User: The target is the HPr family phosphocarrier protein from unclassified Ammoniphilus.
Target sequence: MKKEVKITLASHCSSECLVRFVHEANRFKSYILLHQDELEINAKGLLGILHLLNTSEGEELILSAEGMDAEQAVAHLSKILRQPPESMKEGG
Starting binder: SSLLEIIRLYAEFLRLLEEDLPEIVENSVENGEKMHDDHEREFEEIEELYKEEGGSEEIAEDFEEMIEAFESFARTFKKLIKERNQ

The two are predicted to dock like this:
């Protein structure tokens, strides 16, 4: 099963946020990719994610997953990238 | 300096992955092998970046900590695979 969603990185996705994203991605069985233009980056690899997301703040990306848990993977991981779990009082 | 941050983050990341390895390998050897291979490849890429910067003494201690984290991760993986073959 394949699932895709458009996401925009939260402006406050810190290094800790990125480590959490990649760590959580490794817990799903699906093949998980982040796409920007023609670039495809393995969401389970920290090095590629750090490079891509440090240069893509505020950009639109496509998160895709293929596997038995693809729907759950996309739903869970997109929340991490859109809105880090820290306080959101200011709406920032 | 950005290489230093990558090394520190990668060491922490490997320690977190190692905690998940027993469950992942127990449920699927194929997924465990894929996780190991993917992160070995990334580890080797960071080693190449370190060498390209001339093996800076400024970050050598952090680089050694990352090596130790990867060796621990790899050792745990090998142990779990051996247990599956018994």
């Amino acid at each position: 099963m394949k699932k895709e969603v458009k996401i925009t990185l939260a402006s406050h996705c810190s290094s800790e946020c990125l480590v959490r994203f990649v760590h959580e991605a490794n817990r799903f069985k699906s093949y998980i990719l982040l796409h920007q233009d023609e670039l495809e980056i393995n969401a389970k690899g920290l090095l590629g994610i750090l490079h891509l997301l440090n240069t893509s703040e505020g950009e639109e990306l496509i998160l895709s997953a293929e596997g038995m848990d693809a729907e759950q993977a996309v739903a869970h991981l997109s929340k991490i990238l859109r809105q880090p779990p820290e306080s959101m009082k200011e709406g920032g | 300096s950005s290489l230093l941050e990558i090394i520190r983050l990668y060491a922490e990341f490997l320690r977190l992955l190692e905690e998940d390895l027993p469950e992942i390998v127990e449920n699927s050897v194929e997924n465990g092998e894929k996780m190991h291979d993917d992160h070995e490849r990334e580890f080797e890429e960071i080693e190449e970046l370190y060498k390209e910067e001339g093996g800076s003494e400024e970050i050598a201690e952090d680089f050694e900590e990352m090596i130790e984290a990867f060796e621990s991760f790899a050792r745990t993986f090998k142990k779990l695979i051996k247990e599956r073959n018994q």
All the structures and outcomes we discuss are computed by a structure prediction model, and no experiment has checked them.
First step, with the starting design as the current lead: is the Y10R + K34Q variant a stronger binder, by prediction?

Expert: No, it's predicted to be a much weaker binder, so the starting design remains the current lead. Binder residue 10 is on helix 1, where Y10 packs against the target's helix residue L46. R10 still packs there. Residue 34, on helix 2, has no steady target contact before or after. The model even adds hydrogen bonds from the binder's N31 and D38 to the target's K44 and N42. The contacts therefore don't explain the drop, and the two mutations can't be separated.

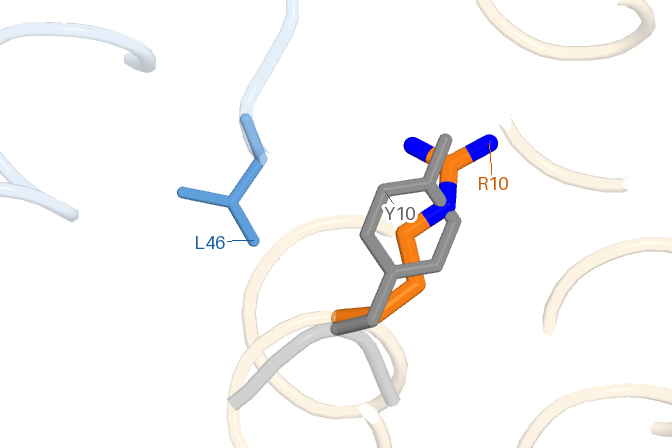
Binder mutation Y10R beside target residue L46, with the old side chain in gray, the new one in orange and the target in blue. In every panel, a dashed line is a polar contact in that particular model; the discussion ignores those that don't recur across predictions.

User: Statement: I6Y + Y10S would impair the predicted recognition of the target. True?

Expert: True, recognition is predicted to be impaired, and the current lead stands. Both residues are on the binder's helix 1. I6 only grazes the target's L47 and L50, while Y6 packs firmly on both. In exchange, S10 gives up most of the packing that Y10 has on the target's L46. Serine is small and polar, so it probably offers little to a leucine. That may outweigh the gain at position 6, but the pair was not split.

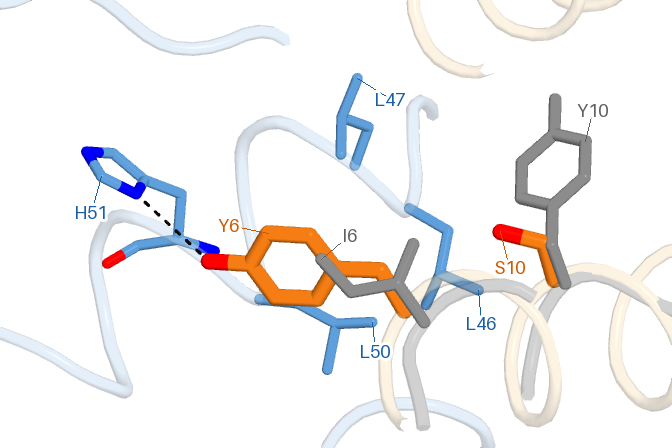
Binder mutations I6Y and Y10S, with target residues L46, L47, L50 and H51.

User: hey, D38L + E47K: good idea or bad idea for predicted binding?

Expert: Good idea: predicted affinity rises, and this double mutant becomes the current lead. Both positions are on the binder's helix 2. D38 has only a marginal contact with the target's N42, whereas L38 packs against K44 and G45 in the neighboring loop. Leucine's larger nonpolar surface probably suits that packing better than a short acidic chain. K47, like E47 before it, has no steady target contact, so the visible change is at 38. The mutations were still made together, and the share of each is unknown.

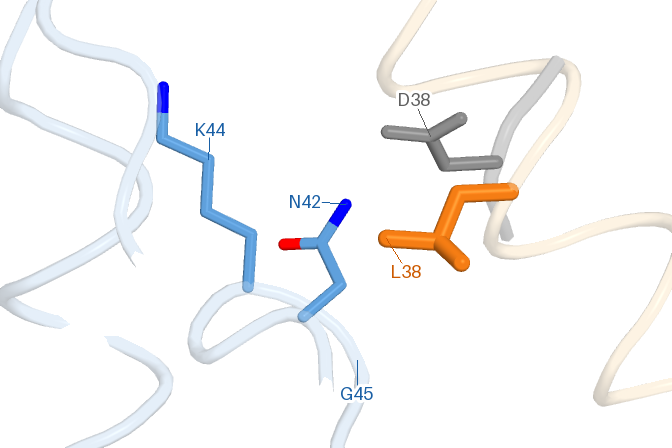
Binder mutation D38L, with target residues N42, K44 and G45.

User: Kindly let me know what you would expect Y10K to do to the predicted strength of binding, if anything.

Expert: Probably nothing: it's predicted to bind about as well, and the current lead is kept. On helix 1, K10 still packs against the target's L46, as Y10 does. Lysine has a long carbon chain below its charge, which can plausibly lie along a leucine. The binder's F13 also picks up packing on the target's V19, and its E42 on L46. So this position accepts a lysine here, although the arginine variant, which also carried K34Q, did badly.

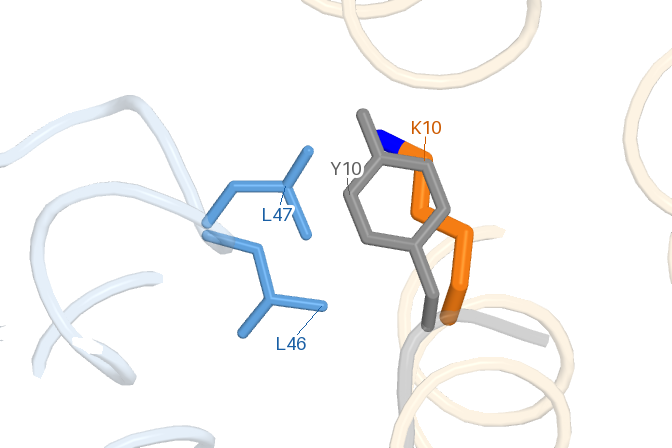
Binder mutation Y10K, with target residues L46 and L47.

User: Is the E42F + I46M variant a stronger binder in the predictions?

Expert: No, it's predicted to be far weaker, and the current lead doesn't change. In that lead, E42 on helix 2 packs on the target's G45 and L47, and its side chain hydrogen-bonds to the backbone of L46, L47 and G48. I46, one turn further along, packs on L47. With both replaced, the model can't place the binder reliably, so no new contacts can be read. Phenylalanine can't make the side-chain hydrogen bonds that glutamate makes, which is a likely part of the loss. What I46M contributes is unclear.

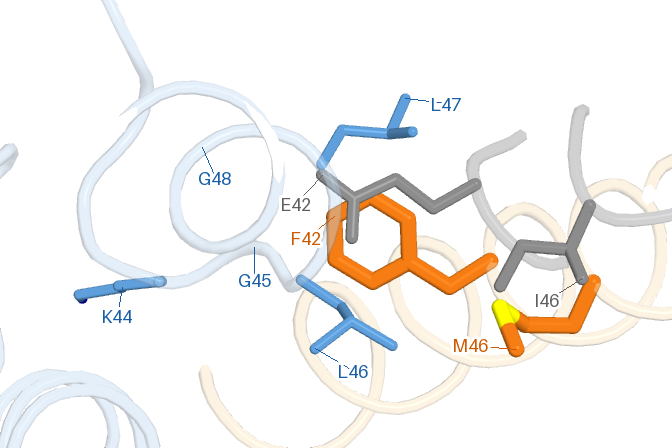
Binder mutations E42F and I46M, with target residues K44, G45, L46, L47 and G48.

User: Statement: I6T would impair the predicted recognition of the target. True?

Expert: True, recognition is predicted to be badly impaired, so the current lead holds its place. I6 sits near the start of helix 1 and makes only light contact with the target's L47 and L50. With T6, the model finds no binding pose it can trust. Threonine brings a polar group to a spot facing two leucines, which is a plausible reason. Even so, the size of the drop is surprising for such a slight contact.

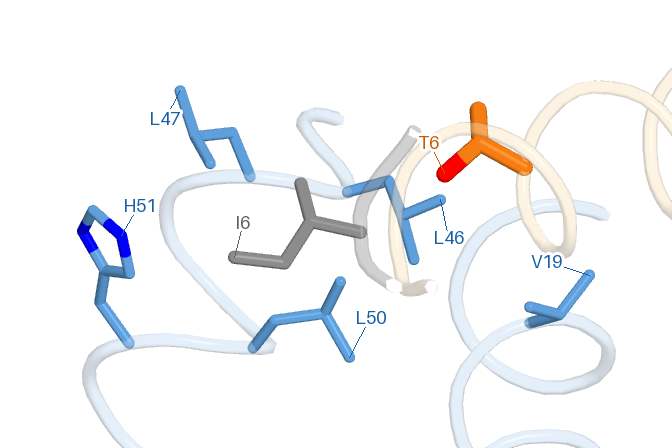
Binder mutation I6T, laid onto the earlier design's pose, with target residues V19, L46, L47, L50 and H51.

User: hey, E23Q: good idea or bad idea for predicted binding?

Expert: Neither, really. Predicted binding holds steady, and the current lead carries on unchanged. E23, toward the end of helix 1, forms a salt bridge with the target's R27. Q23 has no charge, so the salt bridge goes, and no steady contact replaces it. Since little is lost in the prediction, that charge pair probably contributes little overall.

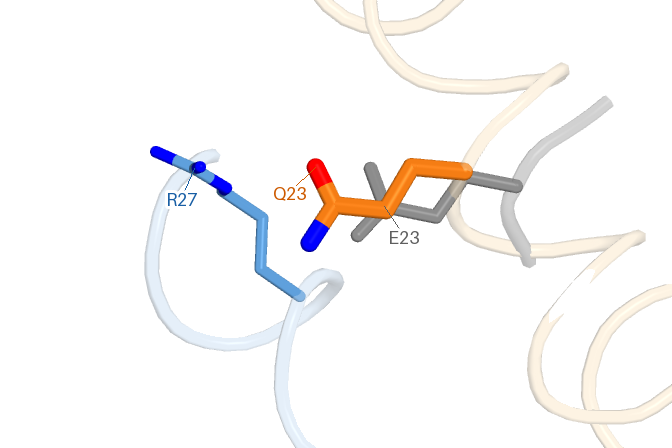
Binder mutation E23Q, with target residue R27.

User: Kindly let me know what you would expect N31K + E42R to do to the predicted strength of binding, if anything.

Expert: Probably weaken it, and by a lot; the current lead is retained. N31, in the loop between the binder's helices, lies near the target's K29, and K31 ends up near R27 instead. On helix 2, R42 loses E42's packing on G45 and L47 and its hydrogen bonds to the backbone of L46, L47 and G48. It bonds to the backbone of K44 instead. The whole binder shifts: I6 now packs on L47 and L50, but F13 loses L46, L17 loses N26 and L38 loses K44. Adding two positive charges near the target's lysines and arginine is a likely handicap, though the mutations were not tested apart.

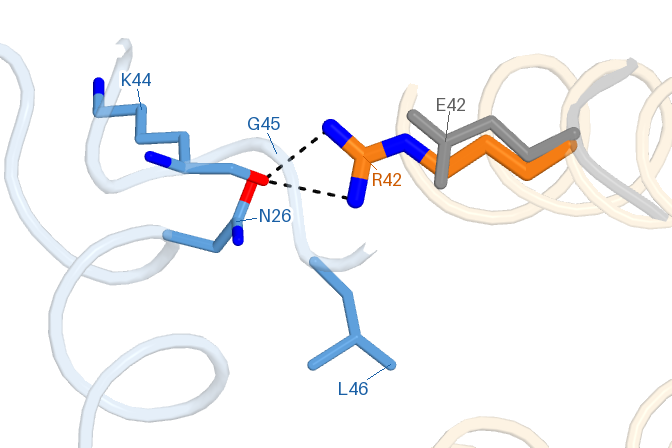
Binder mutation E42R, with the old binder laid onto the new pose and target residues N26, K44, G45 and L46.

User: Is the F13Y + E42P variant a stronger binder, as predicted?

Expert: No, it's predicted to be a much weaker binder, and the current lead survives. On helix 1, F13 packs on the target's V22, H23 and L46. Y13 keeps V22 and L46, adds V19, and hydrogen-bonds to N26 and to the backbone of K44. On helix 2, P42 keeps only the packing on L47 and loses all of E42's backbone hydrogen bonds. Nearby, M35 loses N26, L38 loses G45 and H39 loses its bond to the backbone of K44. Proline tends to disrupt a helix, so P42 is the likelier culprit, but the pair leaves that unproven.

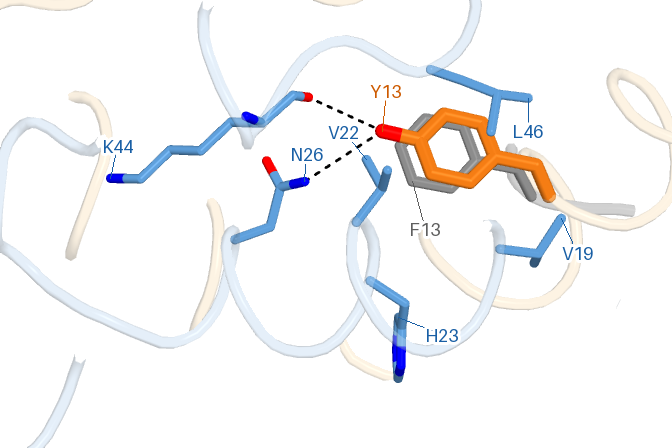
Binder mutation F13Y, with target residues V19, V22, H23, N26, K44 and L46.

User: Statement: I6V would impair the predicted recognition of the target. True?

Expert: Not true; recognition is predicted to stay steady, with no change of lead. V6 keeps a light contact with the target's L47 and loses the one with L50. Valine and threonine are nearly the same size, yet threonine fails here and valine doesn't. That suggests position 6 needs a nonpolar side chain more than it needs the exact bulk of isoleucine.

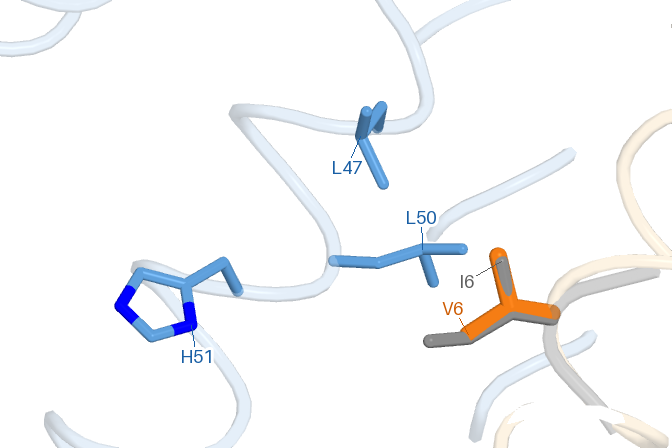
Binder mutation I6V, with target residues L47, L50 and H51.

User: hey, M35R: good idea or bad idea for predicted binding?

Expert: Good idea: predicted affinity rises, and M35R joins D38L + E47K in the current lead. On helix 2, M35 packs on the target's N26. R35 hydrogen-bonds to the backbone of N26 and packs along K44, despite the like charges there. Elsewhere in the binder, I24 now packs on N26 and N27 bonds to the backbone of R27, while H39 gives up the backbone of K44 and bonds to N26 instead. Arginine can probably satisfy the polar backbone in a way methionine can't, and that seems to outweigh the repulsion.

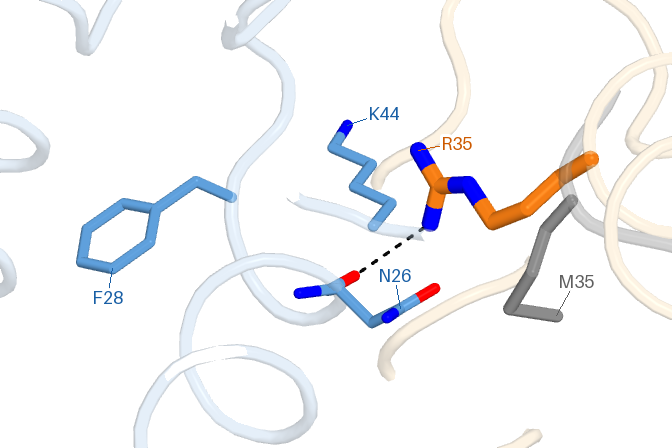
Binder mutation M35R, with target residues N26, F28 and K44.

User: Kindly let me know what you would expect L9A to do to the predicted strength of binding, if anything.

Expert: Probably weaken it, so the current lead stays put. L9 on helix 1 packs on the target's S15, V19 and L50. A9 manages only slight contact with V19 and L46, and the nearby E5 loses its hydrogen bond to S15. Alanine is probably too short to fill the space leucine occupied.

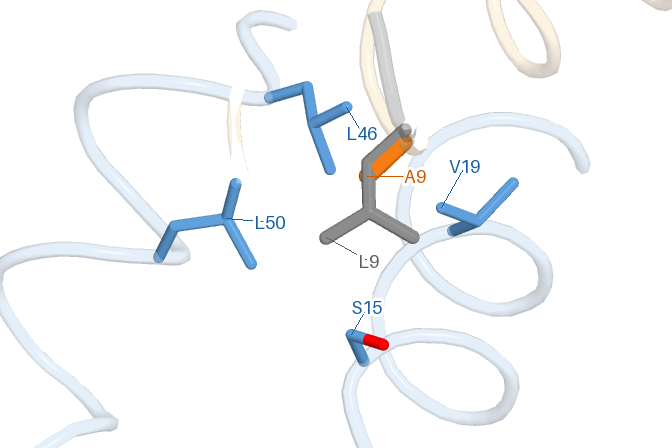
Binder mutation L9A, with target residues S15, V19, L46 and L50.

User: Is the Y10M variant a stronger binder, going by the predictions?

Expert: No, it's predicted to be far weaker, and the current lead is untouched. M10 still packs on the target's L46, just as Y10 does. The visible losses are elsewhere: E5 no longer bonds to S15, and R35 no longer packs on K44. Why methionine should cost so much is not clear from the contacts, especially as lysine was tolerated here in the previous lead.

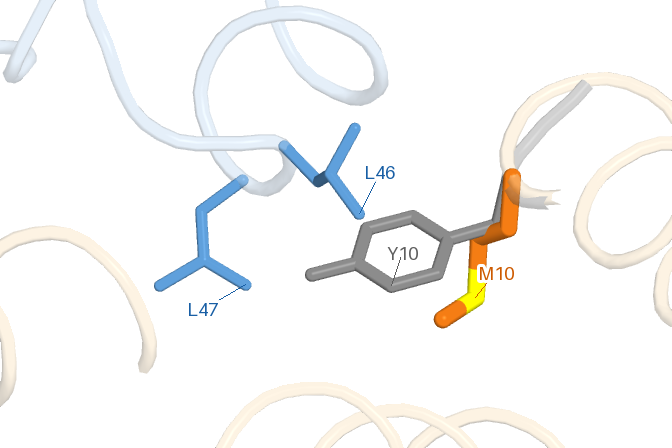
Binder mutation Y10M, with target residues L46 and L47.

User: Statement: L9A + L21A would impair the predicted recognition of the target. True?

Expert: True, recognition is predicted to be severely impaired, and the current lead remains. A9 again loses the packing on S15, V19 and L50, and E5 again loses S15. This time H39 also loses its bond to N26. L21, further along helix 1, has no steady target contact before or after. L9A alone gave a smaller drop, so L21A appears to add harm, perhaps by removing nonpolar bulk that supports the binder's own fold.

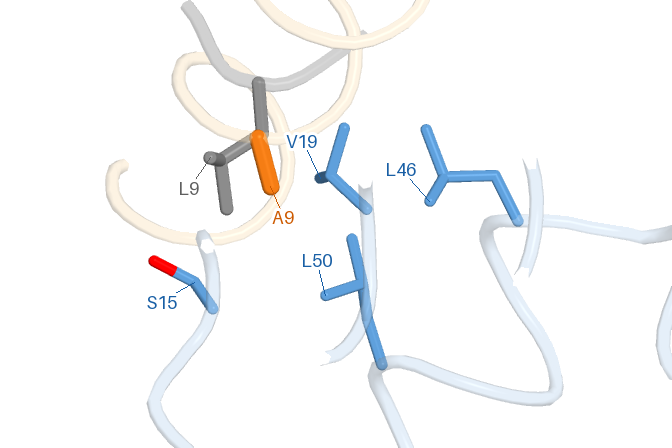
Binder mutation L9A in the variant that also has L21A, with target residues S15, V19, L46 and L50.

User: hey, E12M + F13L: good idea or bad idea for predicted binding?

Expert: Bad idea; predicted binding drops sharply, and the current lead is kept. Both are on helix 1. E12 has no steady target contact, while F13 packs on the target's V22, H23 and L46. The variant gives no dependable pose, so its contacts can't be compared. Leucine lacks phenylalanine's aromatic ring and probably fills that site less well, but E12M could be responsible too.

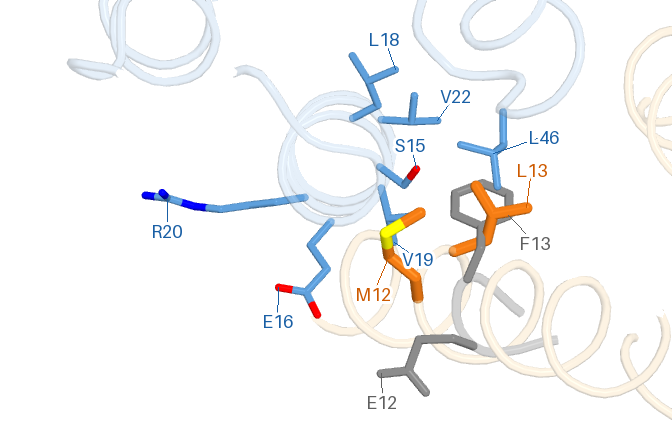
Binder mutations E12M and F13L, laid onto the earlier design's pose, with target residues S15, E16, L18, V19, R20, V22 and L46.

User: Kindly let me know what you would expect L9A + E33M to do to the predicted strength of binding, if anything.

Expert: Probably weaken it a great deal; the current lead goes on. A9 takes away the leucine that packs on the target's S15, V19 and L50. E33, at the start of helix 2, has no steady target contact. Here the model loses confidence in the pose altogether, which it didn't do for L9A alone. E33M therefore seems to make things worse, though no contact shows how.

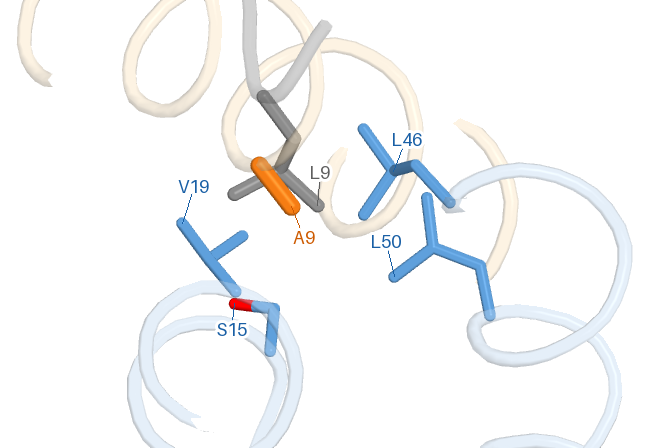
Binder mutation L9A in the variant that also has E33M, with target residues S15, V19, L46 and L50.

User: Is the Y10M + E12M variant a stronger binder, in prediction?

Expert: No, it's predicted to be a far weaker binder, and the lead is still the same. Y10 packs on the target's L46, and E12 has no steady target contact. With both changed to methionine, no reliable pose emerges. Y10M alone already causes a large drop, so this result says little about E12M.

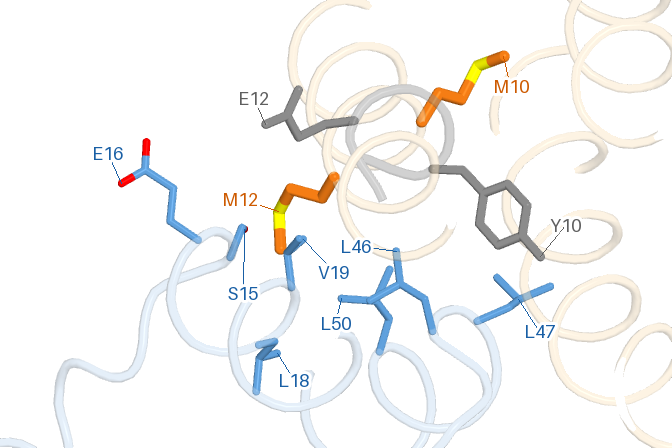
Binder mutations Y10M and E12M, laid onto the earlier design's pose, with target residues S15, E16, L18, V19, L46, L47 and L50.

User: Statement: H39D would impair the predicted recognition of the target. True?

Expert: True, recognition is predicted to be strongly impaired, and the current lead stays. H39 on helix 2 hydrogen-bonds to the target's N26. With D39, the model no longer settles on a credible pose. Aspartate is shorter and negatively charged, so it probably can't stand in for histidine at this spot.

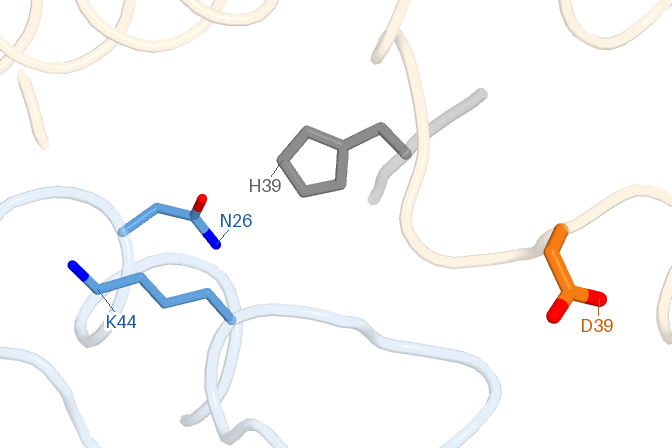
Binder mutation H39D, laid onto the earlier design's pose, with target residues N26 and K44.

User: So which design comes out best?

Expert: The one with M35R + D38L + E47K, predicted to bind far better than the starting design.
Final binder: SSLLEIIRLYAEFLRLLEEDLPEIVENSVENGEKRHDLHEREFEEIKELYKEEGGSEEIAEDFEEMIEAFESFARTFKKLIKERNQ

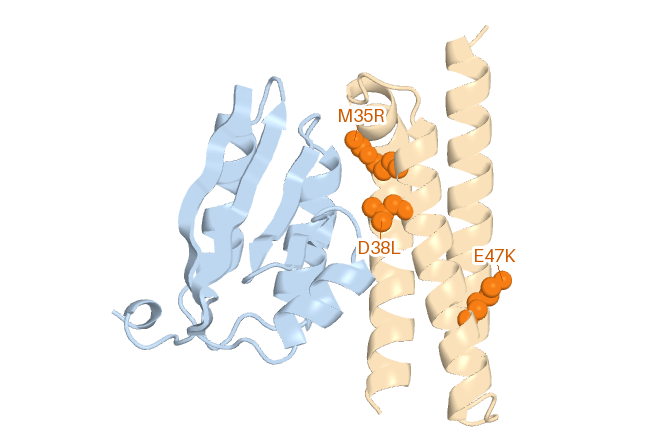
The whole final complex, with the target in pale blue, the binder in pale orange and the side chains that differ from the start as orange spheres.

User: What does this target want from a binder?

Expert: The predictions favor two helices with different jobs. Helix 1 supplies a nonpolar face for the target's V19, V22, L46, L47 and L50. Position 9 wants leucine's bulk, since alanine weakens predicted binding every time. Position 6 wants a nonpolar side chain: valine holds, threonine fails. F13 is best kept, although its replacements were only tried alongside other mutations. Y10 is also best kept; lysine was tolerated in an earlier lead, but methionine was not, and contact with L46 alone doesn't predict success.

Helix 2 mixes polar and nonpolar contacts around the target's N26 and its K44 to G48 stretch. Arginine at 35 and histidine at 39 both bond to N26, and aspartate at 39 is one to avoid. Leucine at 38 packs by K44 and G45, though its benefit came together with E47K. Glutamate at 42 bonds to the backbone of L46, L47 and G48; phenylalanine, arginine and proline there all came with large predicted losses, each in a pair.

Two cautions remain. A visible contact isn't always worth much, as losing the E23 salt bridge with the target's R27 shows. And residues that don't touch the target, such as L21 and E33, can still matter, so changes there deserve as much care as changes at the interface.